User: The target is a glutaredoxin from Desulfobotulus: MKGTDQNKSDQNKSDTVTLYSLSTCSHCKSTKQLLNECSVAYSFTDVDMLDQEERALILKELRELNPRCSFPTIVINDRVIVGFRENEIREALGL

The starting nanobody is: QVQLVESGGGLVQPGRSLRLSCAASGYNIGPLRTAWYRQAPGKQRELVASISAGNKIDYADSVKGRFTISRDNGKNTVYLQMNSLKPEDTAVYYCNVGRGYYWGQGTQVTVSS

Structure prediction before any mutation:
């Protein structure tokens, strides 16, 4: 049950959104599409495009957030959402 | 290639404020731990503030309550707001990303009457 609350659209610019993804993952692409369509600023990394040392560093960070190291993993402020859970992502962004 | 460029340093009087910026290019830094370090003349480099990928923030005791670390995903930039500056804050400030993997060249902060 999603409302059409537009009062929070400007507040999305203050949210910190980070996406751990794989460049070929369909759920990761769906997550990027949702964020882009909602004009949400976010940072991401395609872990499969990193060299071995950078990938190891990123996976260490991801493991602390999501022990399964699965993709996508989205961090919105302090909230970690595992998988493309559209309703949860929208709720966390106040959409 | 990843580049980190610090800016915002300068000479200021005690009690004033400065805002440091660390602009990253060639890589999105939000998924990594980012930190500010400083090195005063004759001293070893020390941690000032850090922000984790999960947005957990830590400060050195000497700057707690005066400095604020933050980041802007849209600009791929990390900031250090430095309020109530003291002469002992005089140092070169370095941006670090990836727990030592990437370092900026540093920006000088001098706090003197």

How does it sit?

Reply: Structures and binding changes here are all computed predictions, unconfirmed by measurement. Numbering runs sequentially along each chain, without an antibody scheme.

In the binder's CDR1, Pro31 lies on target strand residues Thr18, Tyr20 and Thr45, while Leu32 meets helix residues Leu57 and Ile58. CDR2's Asn55 reaches target Thr16 and Asn77. In CDR3, Arg99 forms salt bridges with target Glu61 and Glu64, and Tyr101 and Tyr102 also touch the helix.

User: What does p.Pro31Phe do in the first round? The proline also makes a backbone hydrogen bond to target Tyr20.

Reply: It comes out far ahead in the prediction and becomes the template, the best design so far, on which further replacements are made. Phe31 keeps the proline's contacts and adds target Ser43 and Phe44. Its broad ring probably covers the strand surface more fully.

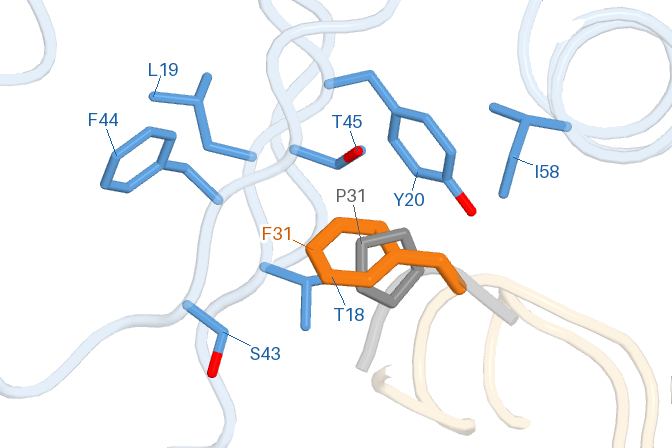
Binder p.Pro31Phe by target Thr18, Tyr20, Phe44 and Thr45, with the old side chain gray, the new one orange and target residues blue. Only one of the repeated predictions is pictured each time, with dashes for its possible hydrogen bonds; the description keeps to bonds found in a majority of the models.

User: And p.Ala53Trp in CDR2? The alanine touches target Glu61 and hydrogen-bonds to it through the backbone.

Reply: This is expected to hurt badly, so Ala53 stays. No reliable binding arrangement emerges, perhaps because tryptophan is too bulky here.

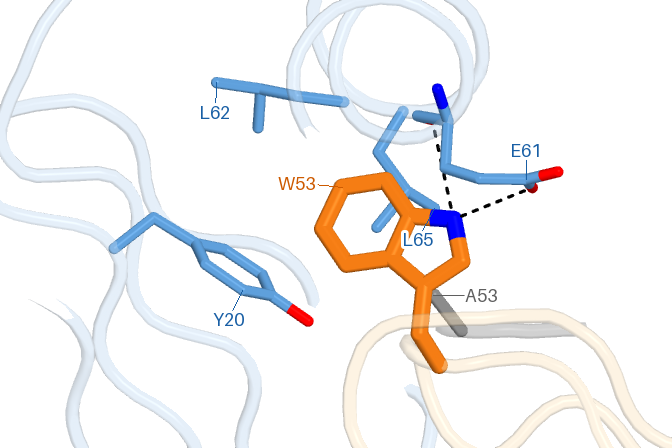
Binder p.Ala53Trp by target Tyr20, Glu61 and Leu65.

User: What about p.Phe31Thr, replacing the ring that lies across target Thr18, Tyr20 and Ser43 to Thr45?

Reply: The variant falls far behind in the prediction, and Phe31 remains. Its placement is uncertain; a short, polar side chain presumably cannot cover the same patch.

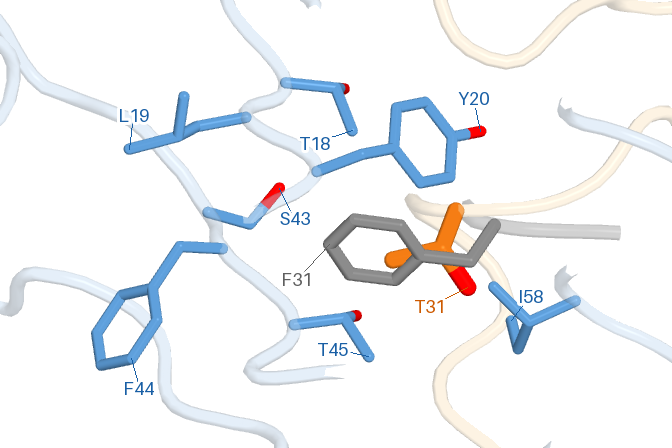
Binder p.Phe31Thr by target Thr18, Tyr20 and Phe44.

User: In the template, CDR1's Tyr27 rests on target Ile58. How does p.Tyr27Val fare?

Reply: It is expected to help and joins the template. Val27 only grazes target Glu54, while binder Arg99 gains packing against target Glu61. A smaller side chain may let the loops settle, though the contacts leave the cause unclear.

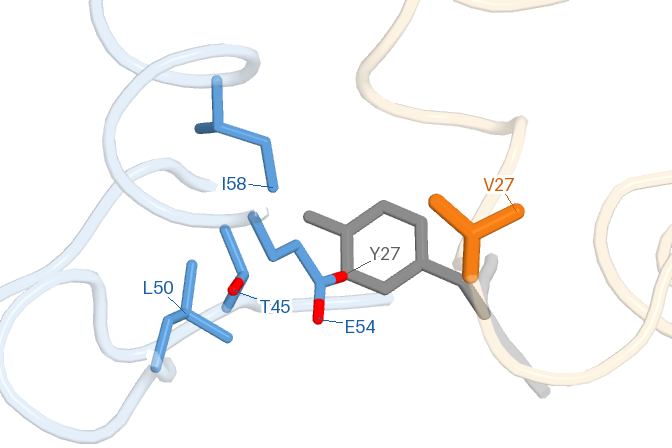
Binder p.Tyr27Val by target Leu50, Glu54 and Ile58.

User: Suppose p.Leu32Phe and p.Ala53Leu come together. Leu32 contacts target Leu57 and Ile58, and Ala53 contacts target Glu61.

Reply: The pair comes out far behind in the prediction and is dropped. The binder has no dependable position on the target. Added bulk may crowd the helix, but this round cannot separate the two replacements.

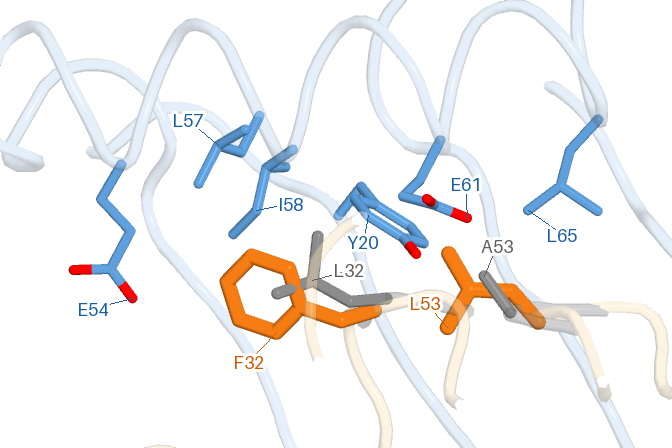
Binder p.Leu32Phe and p.Ala53Leu by target Leu57, Ile58 and Glu61.

User: How about p.Ala53Val with p.Arg99Tyr? Both old residues touch target Glu61, the arginine with a salt bridge.

Reply: Together they are expected to hurt greatly, and neither is kept. The complex cannot be modelled with confidence. Tyrosine removes a positive charge and valine adds branching, so either could be responsible.

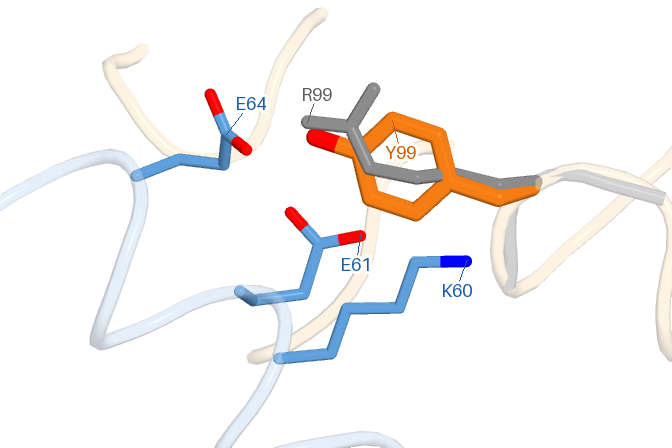
Binder p.Arg99Tyr, laid onto the earlier design's pose, by target Lys60, Glu61 and Glu64.

User: CDR2's Ser52 has no consistent target contact. What happens with p.Ser52Phe?

Reply: The prediction puts it far behind, leaving the template unchanged. Phe52 just brushes target Glu61. Binder Tyr102 gains a hydrogen bond to target Glu53, but binder Ala53 loses target Glu61, and binder Asn55 loses its bond to target Asn77. The ring may disturb CDR2 in this setting.

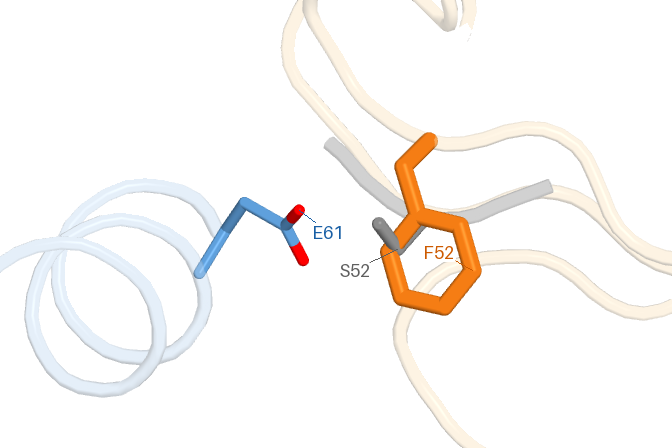
Binder p.Ser52Phe by target Glu61.

User: And p.Ala53Leu alone, where the alanine sits against target Glu61?

Reply: It too is expected to hurt substantially and is set aside. Leu53 reaches target Tyr20, Glu61 and Leu65, so extra contacts need not mean a better fit. Every enlargement here has fared poorly, suggesting limited room.

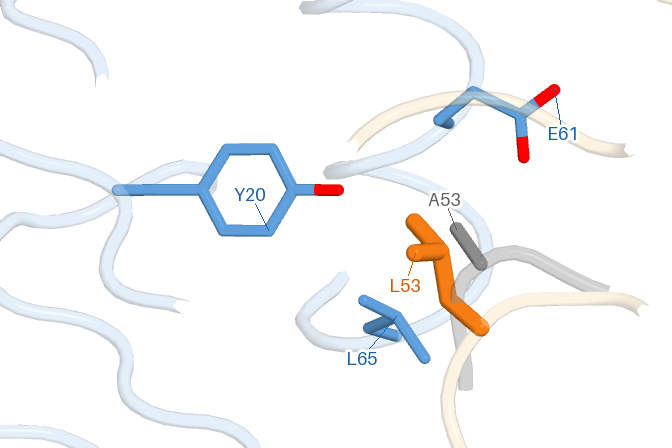
Binder p.Ala53Leu by target Tyr20, Glu61 and Leu65.

User: With Val27 present, binder Phe31 also touches target Leu19 and Ile58. How does p.Phe31Thr do now?

Reply: Again it lands far behind in the prediction, so phenylalanine stays. No trustworthy pose appears, consistent with threonine being too small and polar for this site.

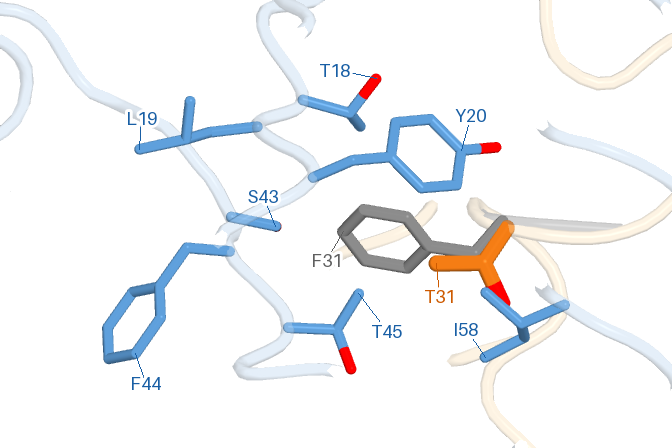
Binder p.Phe31Thr, laid onto the earlier design's pose, by target Leu19, Tyr20 and Ile58.

User: What of p.Phe31Met, at that same site between the target's strands and Ile58?

Reply: Methionine is expected to hurt, though less than threonine, and is not adopted. It holds target Thr18, Tyr20, Thr45, Ile58 and the backbone bond, but loses Leu19, Ser43 and Phe44. A flexible hydrophobic chain seems only a partial substitute for a flat ring.

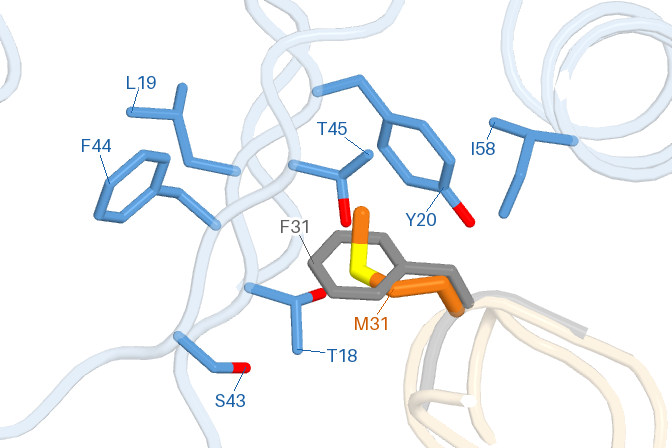
Binder p.Phe31Met by target Tyr20, Phe44 and Ile58.

User: Binder Leu32 nestles against target Leu57 and Ile58. What does p.Leu32Arg do?

Reply: It finishes far behind in the prediction, and leucine is retained. The binder's position becomes uncertain, plausibly because a charged group suits these hydrophobic neighbours poorly.

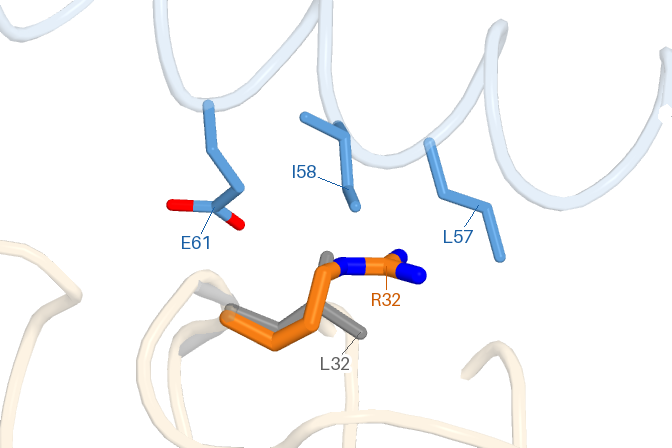
Binder p.Leu32Arg, laid onto the earlier design's pose, by target Leu57, Ile58 and Glu61.

User: CDR3's Tyr101 touches target Glu53 and Leu57, hydrogen-bonding to the glutamate. What about p.Tyr101Asp?

Reply: This comes out ahead in the prediction and enters the template. Asp101 still touches target Leu57 and forms a salt bridge with target Lys60. The binder shifts: its Val2 gains target Glu53 and its Val27 packs against target Glu54, while its Ala53 and Asn55 release target Glu61 and Asn77, respectively. The charge pair probably contributes, as may the new seating.

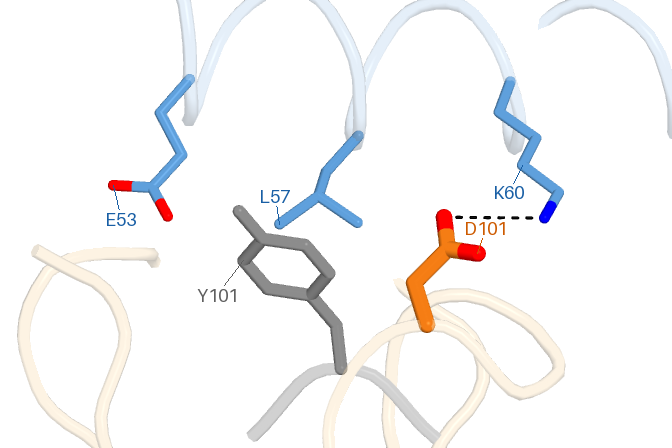
Binder p.Tyr101Asp by target Glu53, Leu57 and Lys60.

User: Binder Arg99 now pairs with target Glu61 and leans on Glu64. How does p.Arg99Thr compare?

Reply: It is expected to hurt, so arginine stays. Thr99 scarcely reaches target Lys60 and Glu61. Binder Val2 loses target Glu53, and binder Asn55 trades its hydrogen bond from target Thr16 to Asn77. The missing salt bridge is a likely cause.

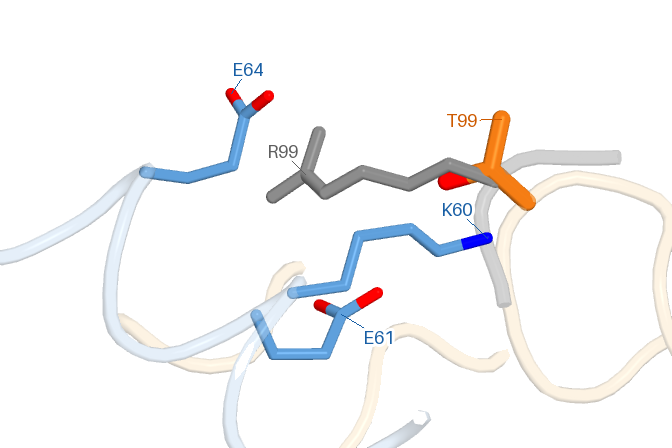
Binder p.Arg99Thr by target Lys60, Glu61 and Glu64.

User: Consider p.Phe31Ile with p.Tyr102Arg. Phe31 spans the target's strands and Ile58, while Tyr102 touches target Leu57 and hydrogen-bonds to target Glu53.

Reply: The prediction leaves this combination far behind, and it is discarded. No convincing complex forms. Two aromatic contacts disappear at once, so neither replacement can be singled out.

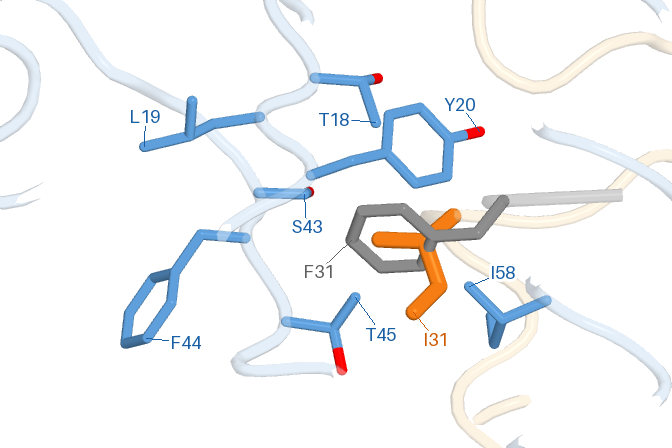
Binder p.Phe31Ile by target Thr18, Tyr20, Phe44 and Ile58.

User: And p.Phe31Gly, removing the ring from that same target patch?

Reply: It is expected to hurt severely, and the template stands. Gly31 keeps only the backbone bond to target Tyr20, and binder Val2 loses its bond to target Glu53. Side-chain packing thus appears to supply much of this position's value.

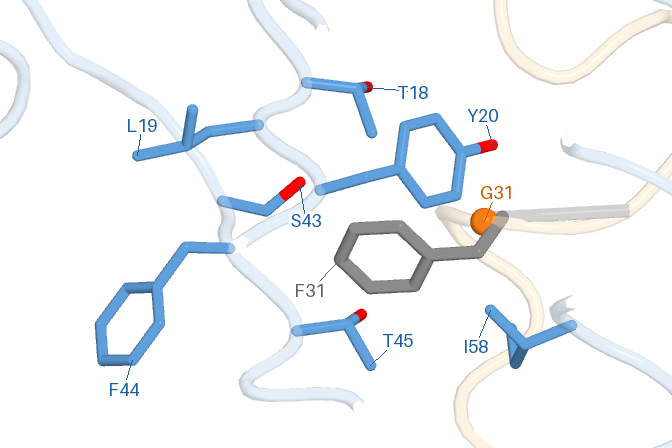
Binder p.Phe31Gly by target Thr18, Tyr20 and Phe44.

User: What about p.Arg33Lys with p.Ser52Phe? CDR1's Arg33 makes a backbone hydrogen bond to target Glu61, and Ser52 has no lasting contact.

Reply: The pair comes out ahead in the prediction, and both are kept. Lys33 preserves the bond and Phe52 has no stable target contact, so the contacts do not explain the gain. Phe52 fared poorly earlier, but both residue 33 and the template differ now, so neither replacement gets sole credit.

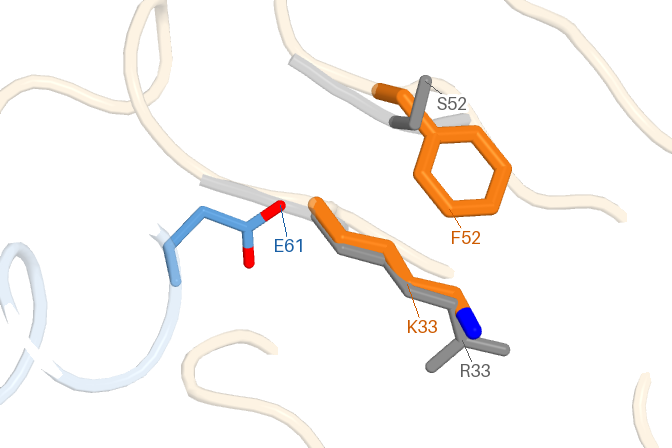
Binder p.Arg33Lys and p.Ser52Phe by target Glu61.

User: Which design is best overall?

Reply: This one carries p.Tyr27Val, p.Pro31Phe, p.Arg33Lys, p.Ser52Phe and p.Tyr101Asp: QVQLVESGGGLVQPGRSLRLSCAASGVNIGFLKTAWYRQAPGKQRELVASIFAGNKIDYADSVKGRFTISRDNGKNTVYLQMNSLKPEDTAVYYCNVGRGDYWGQGTQVTVSS

It comes out far ahead of the start in the prediction, with a confidently modelled interface.

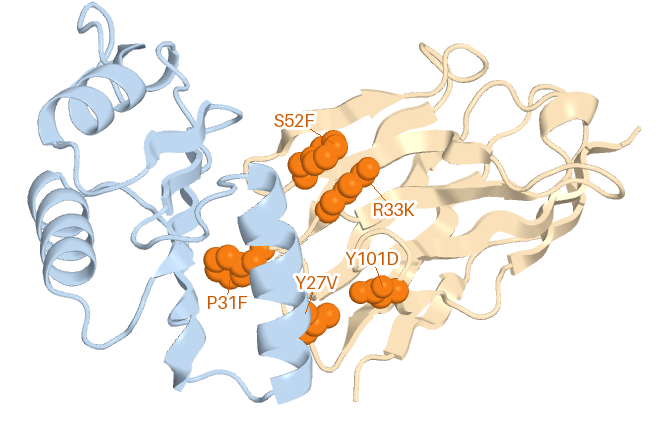
The whole final complex, with the target pale blue, the binder pale orange and side chains differing from the start as orange spheres.

User: What does this target want from a binder?

Reply: Above all, the predictions favor a broad aromatic ring at binder position 31, covering target Thr18, Tyr20, Ser43 to Thr45 and Ile58. Beside it, hydrophobic Leu32 suits target Leu57 and Ile58, and compact Val27 is preferred to tyrosine.

Along the target's helix they favor complementary charges: binder Arg99 opposite Glu61, and binder Asp101 opposite Lys60. Binder Tyr102 and Val2 contact target Glu53, although neither is varied alone. Binder Lys33 and Phe52 are supported only as a pair.

The predictions argue against giving up the ring at binder position 31, putting arginine at 32, enlarging Ala53 or removing the positive charge at 99.